Client: What is the target?

Consultant: It is a bacterial protein containing an EfeO-type cupredoxin-like domain. The site spans strands and neighboring loops, mixing arginines and acidic residues with prolines and leucines.

Client: This is the target sequence, possibly just one domain of the protein: MRTVRLLCGLLAAAGLAGTAADADARGYLGARAEELPPLRIGIGEDGYGMEPKEYRLETGRGYVLTVRSTGLVECELVMREFLDNVWIRQLQAGEVEFRVPTVSAIGLDDEGEFSLTFVPIRPGRYEWACEGLEHQGLVGTFVVE

And this is the starting antibody Fv: VH: QVQLQESGPGLVAPSQSLSITCTVSGFSLTRYGVNWVRQPPGKGLEWLGMISYSGSTYYNSALKSRLSISKDNSKSQVFLKMNSLHTDDTARYYCARNYDFDADYWGQGTTLTVSS VL: DIVLTQSPASLSASVGETVTITCRASGNVGWMLAWYQQKQGKSPQLLVYYVNSLADGVPSRFSGSGSGTQYSLKINSLQPDDFGSYYCQHDKNHPYTFGGGTKLEIK

Modelled complex:
Amino acid sequence: MRTVRLLCGLLAAAGLAGTAADADARGYLGARAEELPPLRIGIGEDGYGMEPKEYRLETGRGYVLTVRSTGLVECELVMREFLDNVWIRQLQAGEVEFRVPTVSAIGLDDEGEFSLTFVPIRPGRYEWACEGLEHQGLVGTFVVE
Amino acid sequence: QVQLQESGPGLVAPSQSLSITCTVSGFSLTRYGVNWVRQPPGKGLEWLGMISYSGSTYYNSALKSRLSISKDNSKSQVFLKMNSLHTDDTARYYCARNYDFDADYWGQGTTLTVSS
Amino acid sequence: DIVLTQSPASLSASVGETVTITCRASGNVGWMLAWYQQKQGKSPQLLVYYVNSLADGVPSRFSGSGSGTQYSLKINSLQPDDFGSYYCQHDKNHPYTFGGGTKLEIK
């Protein structure tokens, strides 16, 4: 069992330290992507709701993030620093798949969705936001470990 | 208070067309879409289609050639039209508000009987 | 089109019992699975959305679970008001198909 950069001798205190780390990443890293709870934008009475506010991710694991907008607010979704620190396997909207190195922004002007399949590469805390609407609370955090 | 109310003809003959109106209150059709769902007597729910707040329409694949959904935002009304009726189209027809990809408020439904 | 298969088609249970209804999808629906409740003679109502989130006013004795193609609705401590029909529905892609339903009857 590798993985734990704990101090020597703490394995018993960490107990099951390897329970979530690295376990599912074998071979092609995008092949067993975990589907995350969807990022929901434009919820609540006035449409300035967004849930969840945080994703906790592990480097080297594949994920699928689906982003859904109610359309109650227009969102220019930006997550540039995060996307600079992941490998993007694909972006998909409807029946169309895109193979892209990164994405500067995604406009969500109507009820709709897209999905992103990716593998985080660098640990850190990265924000996503509806650009210009951060003060309304349309902002959240990827926590990559 | 969010409300939806369906109204339709009740009884129609085979091969005729159906037109059902969904009148909504407590929300704007410029901000929410509407789903159409039917339920034949003693049977389950069947999704017929929807219209988004922006006017995009989506339909049940098997019924698409016979269905048309439209709306009038200023009258707070959504319209379901179905052509070439068959006795299997006998059902209770519902409209329901679309919110975050789910149907969160439903009308009471209106019964359509297709009979000679 | 994704087909949802519910089981059982009908179920008899007593007040206070715990029941589980299942929904199997013919393709991956992920988190895009909801449950609707229809009481006798009434319109359907949203019960659970995104697999396991309770709609407003739904008591915590209801719970949803599952992933991929296998989903369940569990009802703890059945109450008289819980009898009726239950439907799963996916919204992964159009059309948004329903399951065939499960009729829950008082024993």

How do they meet?

Consultant: All structures and outcomes here are computed predictions, not measurements. Numbering runs sequentially along each chain, without an antibody scheme. The heavy chain reaches target Gly44, Leu72, Asp110 and Glu111, while the light chain covers target Glu35 through Pro38. Both contact target Arg40 and Arg68. Each variant is compared with its parent, the best design so far.

Client: What happens with heavy-chain Tyr53Asn and Asn98Gln plus light-chain Asp91Ser?

Consultant: That variant is predicted to bind much more weakly. In CDR-H2, Asn53 trades tyrosine's contacts with target Asp110 and Glu111 for a hydrogen bond to the Gly71 backbone. In CDR-H3, Gln98 loses the hydrogen bond to target Glu111. In CDR-L3, Ser91 keeps a backbone hydrogen bond to target Arg68 but lacks the charge for a salt bridge. The pose also shifts, and no single mutation can be blamed.

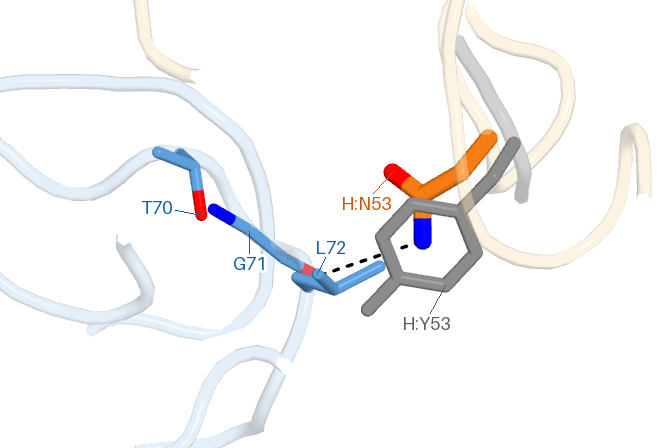
Heavy-chain Tyr53Asn near target Thr70, Gly71 and Leu72, with the old binder laid onto the new pose; close-ups show old side chains gray, new ones orange and target residues blue. In every panel, a dashed line is a polar contact in that particular model; the text follows the consensus of the predictions, so the two can differ.

Client: What about heavy-chain Ser52Arg and Phe101Trp with light-chain Met32Phe?

Consultant: This scores above the starting design and becomes the parent. In CDR-H2, Ser52 only grazes target Glu111, whereas Arg52 packs against it, forms a salt bridge and hydrogen-bonds to its backbone. In CDR-H3, Trp101 keeps phenylalanine's contacts with target Arg68, Glu111 and Gly112 and adds Ser69. In CDR-L1, Phe32 rests where methionine did, on target Pro38, Thr66 and Arg68. Charge pairing and broader rings may both help.

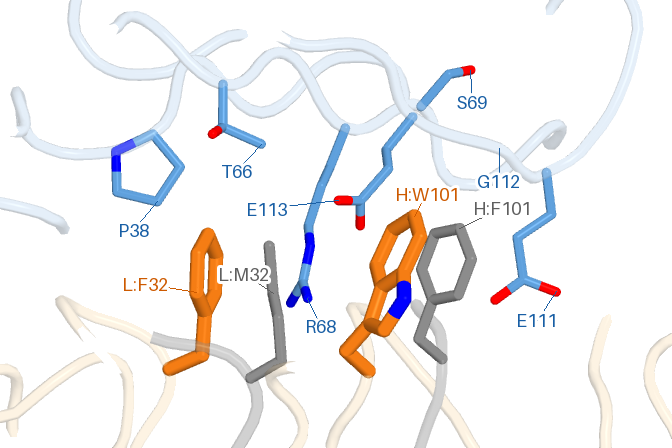
Heavy-chain Phe101Trp and light-chain Met32Phe with target Pro38, Thr66, Arg68, Ser69, Glu111 and Gly112.

Client: And heavy-chain Trp101Ser alone?

Consultant: The predicted effect is strongly negative. Tryptophan lies across target Arg68, Ser69, Glu111 and Gly112, while serine merely brushes Arg68. This surface appears to need a large side chain to cover it.

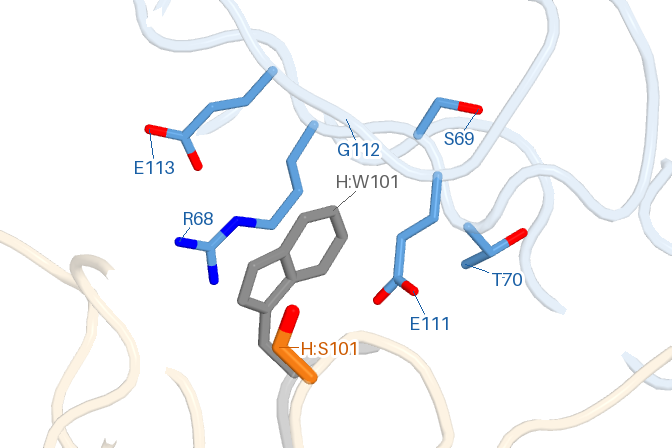
Heavy-chain Trp101Ser with target Arg68, Ser69, Glu111 and Gly112.

Client: How do heavy-chain Tyr99Lys and Asp100Glu fare with light-chain Ser53Thr?

Consultant: They score below the parent. In CDR-H3, Lys99 gains a salt bridge with target Glu45 but gives up tyrosine's contacts with Arg2, Ile43 and Gly44. Glu100 moves to target Ile43 and Gly44, leaving aspartate's salt bridge with Arg40, so keeping the charge does not guarantee keeping the partner. In CDR-L2, Thr53 loses a faint contact with target Arg5. The pose shifts too.

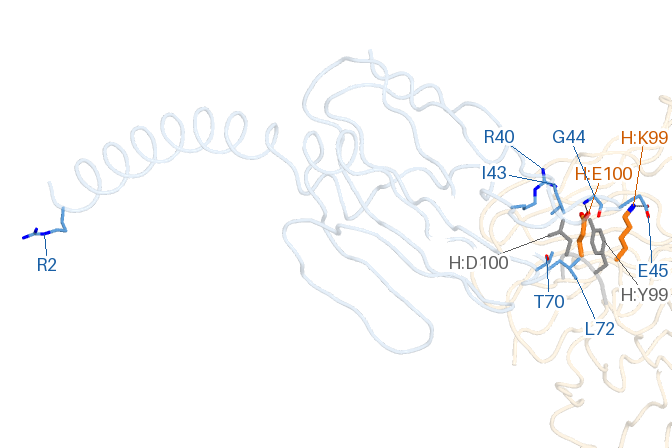
Heavy-chain Tyr99Lys and Asp100Glu with target Arg2, Arg40, Ile43, Gly44 and Glu45.

Client: What about heavy-chain Arg52Ser and Trp101Phe with light-chain Asp91Thr?

Consultant: Predicted binding is far weaker, and no reliable pose emerges. The heavy-chain mutations restore starting residues, removing the arginine paired with target Glu111 and shrinking the ring over Arg68. Threonine cannot replace aspartate's salt bridge to target Arg68. Since the starting design docks with both heavy-chain residues, I suspect Asp91Thr, though it is not isolated.

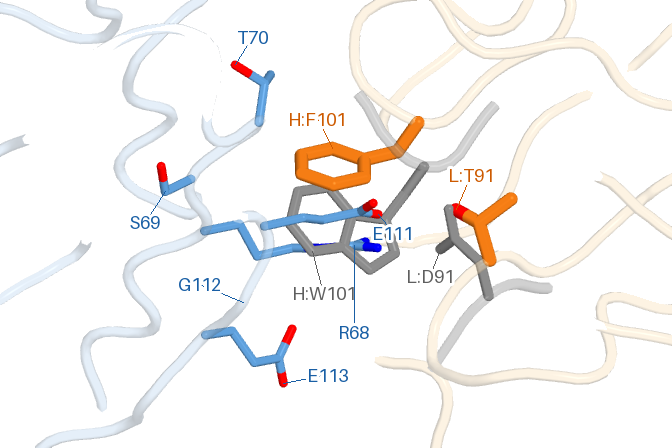
Heavy-chain Trp101Phe and light-chain Asp91Thr with target Arg68, Ser69, Glu111 and Gly112.

Client: What do light-chain Trp31Asp, Phe32Val and Asp56Ser do?

Consultant: The variant scores far below the parent, with its placement uncertain. In the parent's CDR-L1, Trp31 covers target Glu35 through Pro38, and Phe32 continues onto Thr66 and Arg68. Smaller side chains probably leave that surface bare, and Asp31 may repel target Glu35. Asp56, in CDR-L2, only skims target Met1.

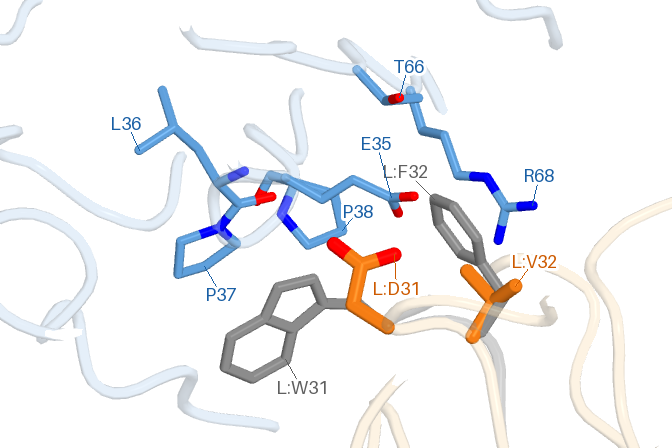
Light-chain Trp31Asp and Phe32Val, laid onto the parent's pose, with target Glu35 through Pro38, Thr66 and Arg68.

Client: And heavy-chain Arg52Lys, Asp100Leu and Asp104Leu?

Consultant: The predicted effect is large and negative, and the complex cannot be modelled with confidence. Leu100 cannot keep the salt bridge to target Arg40. Lys52 retains a positive charge but may not reproduce arginine's hold on target Glu111. Asp104, in CDR-H3, has only a marginal contact with target Arg2 to lose.

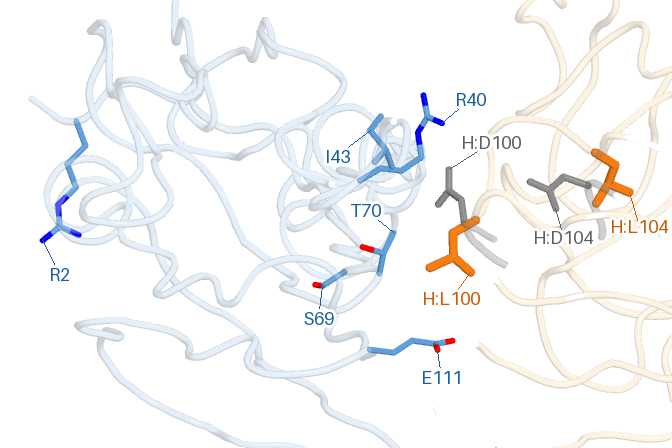
Heavy-chain Asp100Leu and Asp104Leu with target Arg2, Arg40, Ile43 and Thr70.

Client: Suppose heavy-chain Asp104Leu comes with light-chain Ser53Phe and Asp56Glu.

Consultant: That is predicted to bind much more weakly, again without a dependable pose. The original residues only graze target Arg2, Arg5 and Met1, respectively, so their contacts do not explain the drop. Asp104Leu is shared with the previous variant and might disturb CDR-H3, but that is conjecture.

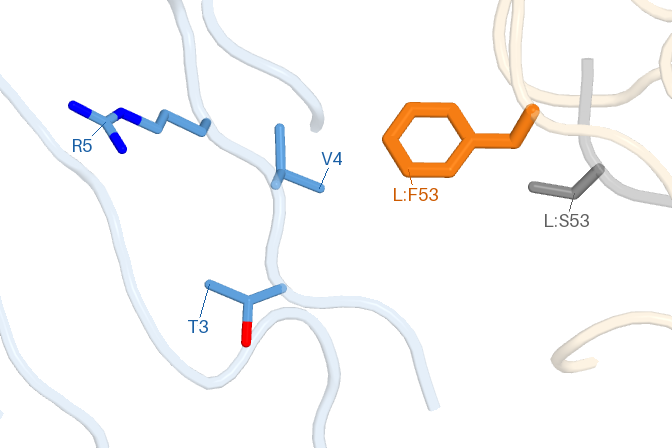
Light-chain Ser53Phe with target Thr3, Val4 and Arg5.

Client: What about light-chain Ser53Lys by itself?

Consultant: It scores level with the parent, which stays. Where serine brushes target Arg5, lysine forms a salt bridge with Glu51 but also approaches the positive Arg40. Attraction and repulsion may cancel.

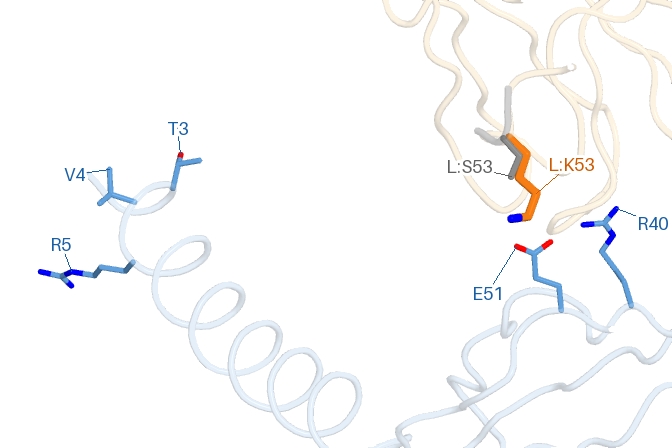
Light-chain Ser53Lys with target Arg5, Arg40 and Glu51.

Client: And heavy-chain Ser56Lys?

Consultant: The predicted effect is neutral, and it is not carried forward. Neither residue at this CDR-H2 position contacts the target steadily. The pose shifts, moving heavy-chain Tyr53 from target Asp110 and Glu111 toward Thr70 and Leu72, apparently an even trade.

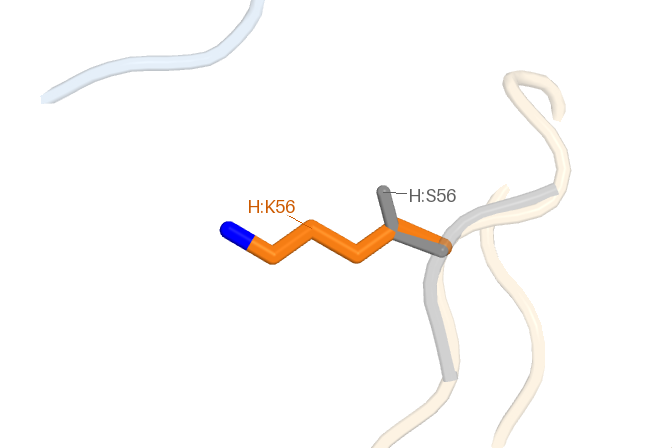
Heavy-chain Ser56Lys, with the old binder laid onto the new pose and no target residue close enough to draw.

Client: How does light-chain Asp56Leu do?

Consultant: Predicted binding is about the same, so the parent remains. A fleeting contact with target Met1 disappears, and leucine finds no lasting replacement. This peripheral position seems not to need its charge.

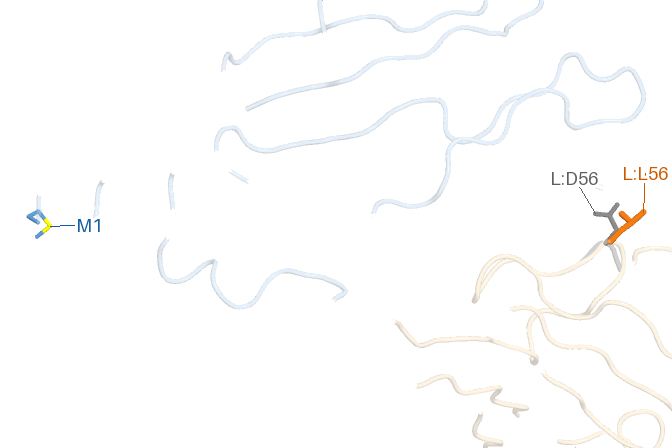
Light-chain Asp56Leu with target Met1.

Client: What happens with heavy-chain Tyr99His?

Consultant: It scores far below the parent. Tyrosine packs against target Arg2 and Ile43 and hydrogen-bonds to the Gly44 backbone, while histidine hardly reaches Gly44. Heavy-chain Arg31 also leaves target Leu72 for Glu45 and Asp46. As with lysine here, tyrosine's larger ring and hydroxyl seem to be missed.

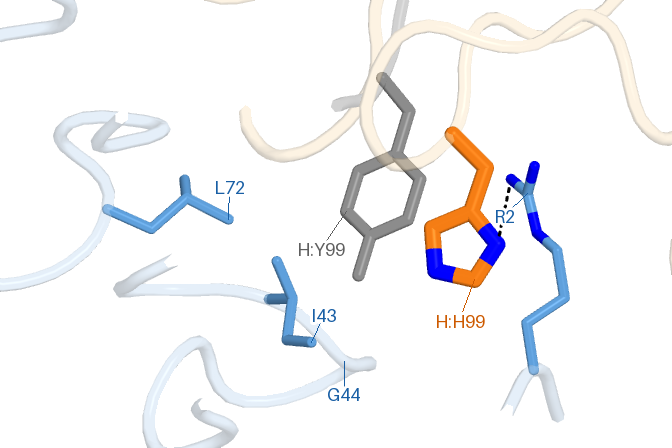
Heavy-chain Tyr99His with target Arg2, Ile43, Gly44 and Leu72.

Client: And heavy-chain Tyr32Trp?

Consultant: This is predicted to bind more weakly. In CDR-H1, tyrosine rests against target Leu72, but tryptophan loses that contact and only skirts Gly44 and Glu45. The bulkier ring probably fits less well.

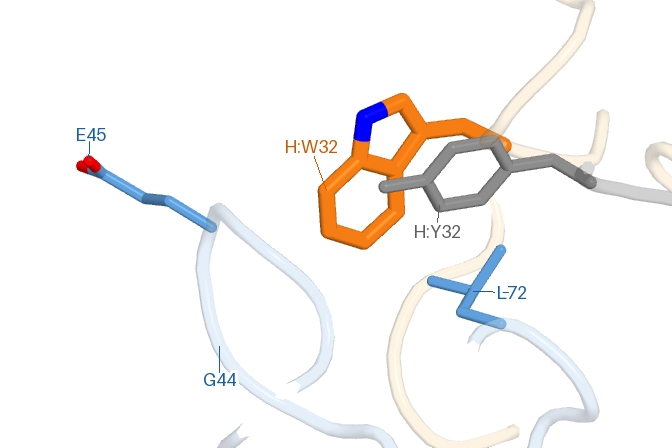
Heavy-chain Tyr32Trp with target Gly44, Glu45 and Leu72.

Client: What about heavy-chain Tyr53Arg and Ala103Leu with light-chain Tyr96Trp?

Consultant: The variant is predicted to bind more tightly and becomes the parent. Arg53 keeps packing against target Gly71 and Glu111, hydrogen-bonds to the Gly71 backbone and replaces tyrosine's hydrogen bond to Asp110 with a salt bridge. Heavy-chain Arg52 loses its own salt bridge to target Glu111. Position 103 in CDR-H3 and position 96 in CDR-L3 have no stable target contact before or after. Arginine suits this acidic loop, but the other mutations could contribute indirectly.

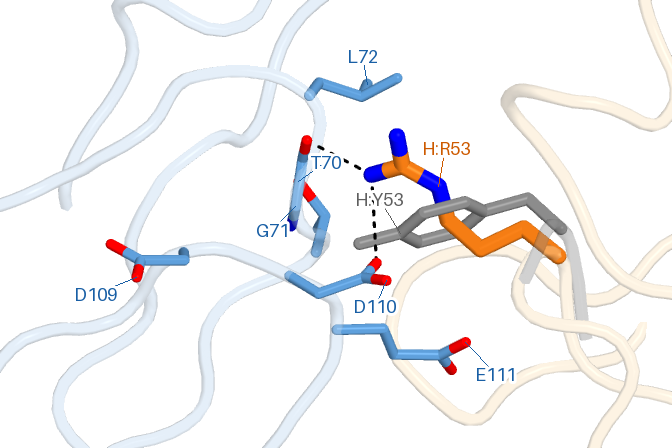
Heavy-chain Tyr53Arg with target Gly71, Asp110 and Glu111.

Client: How about heavy-chain Arg31Lys with light-chain Asn28His and Trp31Glu?

Consultant: The predicted effect is sharply negative, with no trustworthy pose. In the parent, heavy-chain Arg31 in CDR-H1 leans on target Leu72, and light-chain Asn28 in CDR-L1 hydrogen-bonds to target Glu35. Light-chain Trp31 covers target Glu35 through Pro38 and hydrogen-bonds to the backbone there. As with aspartate earlier, swapping this ring for an acid plausibly costs packing and adds repulsion, though neither swap is isolated.

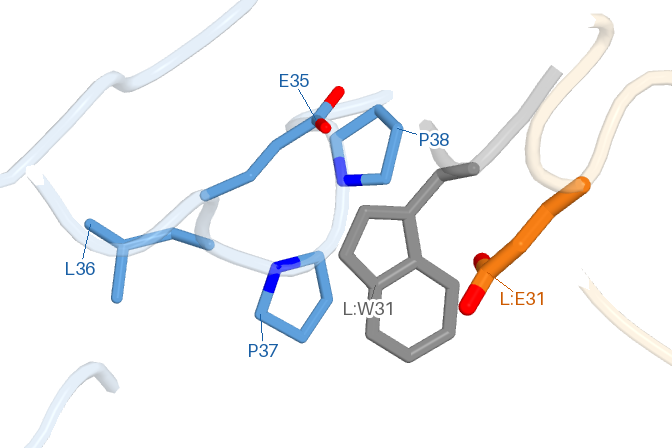
Light-chain Trp31Glu with target Glu35, Leu36, Pro37 and Pro38.

Client: And heavy-chain Asp102Asn?

Consultant: It scores above the parent and is kept. Neither side chain at this CDR-H3 position touches the target consistently, so contacts do not explain the gain. Removing a negative charge might help the loop settle or ease its approach to an acidic surface.

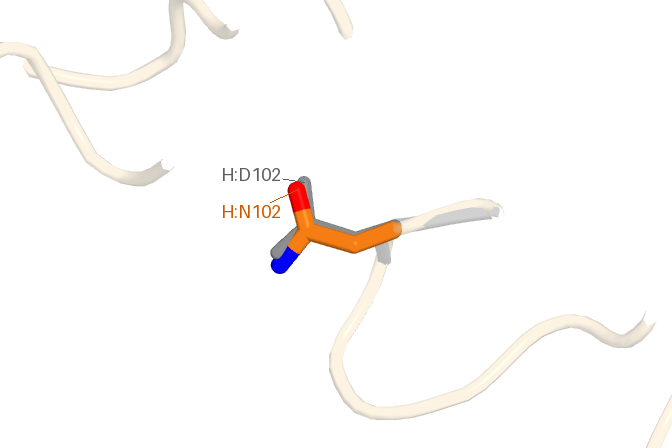
Heavy-chain Asp102Asn, with no target residue close enough to draw.

Client: Which design is best overall?

Consultant: That one, which scores far above the start and has a confidently modelled interface. It carries heavy-chain Ser52Arg, Tyr53Arg, Phe101Trp, Asp102Asn and Ala103Leu, plus light-chain Met32Phe and Tyr96Trp.

Its sequence is: VH: QVQLQESGPGLVAPSQSLSITCTVSGFSLTRYGVNWVRQPPGKGLEWLGMIRRSGSTYYNSALKSRLSISKDNSKSQVFLKMNSLHTDDTARYYCARNYDWNLDYWGQGTTLTVSS VL: DIVLTQSPASLSASVGETVTITCRASGNVGWFLAWYQQKQGKSPQLLVYYVNSLADGVPSRFSGSGSGTQYSLKINSLQPDDFGSYYCQHDKNHPWTFGGGTKLEIK

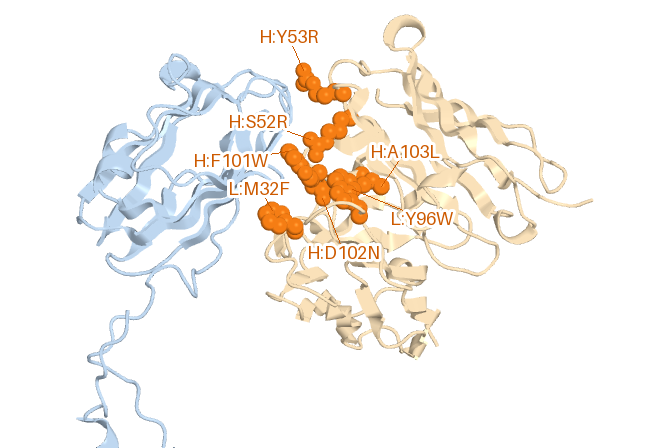
The whole final complex, with the target pale blue, the binder pale orange and side chains that differ from the start as orange spheres.

Client: So what does this target want from a binder?

Consultant: The predictions favor aromatic side chains fitted to each patch. Single mutations give the clearest support for heavy-chain Trp101 over target Arg68, Ser69, Glu111 and Gly112, heavy-chain Tyr99 at target Gly44, and heavy-chain Tyr32 against target Leu72. Combined mutations suggest keeping light-chain Trp31 and Phe32 around target Pro38.

They also favor complementary charges, though that evidence comes from combinations: heavy-chain Arg52 and Arg53 beside target Asp110 and Glu111, heavy-chain Asp100 facing target Arg40, and light-chain Asp91 facing target Arg68. Away from direct contact, neutral asparagine is preferred to aspartate at heavy-chain 102.

They argue against shrinking the central rings, enlarging heavy-chain Tyr32, putting an acid at light-chain 31 or removing the aspartates that pair with target arginines. A new salt bridge offers little predicted benefit when it displaces good packing or brings like charges together.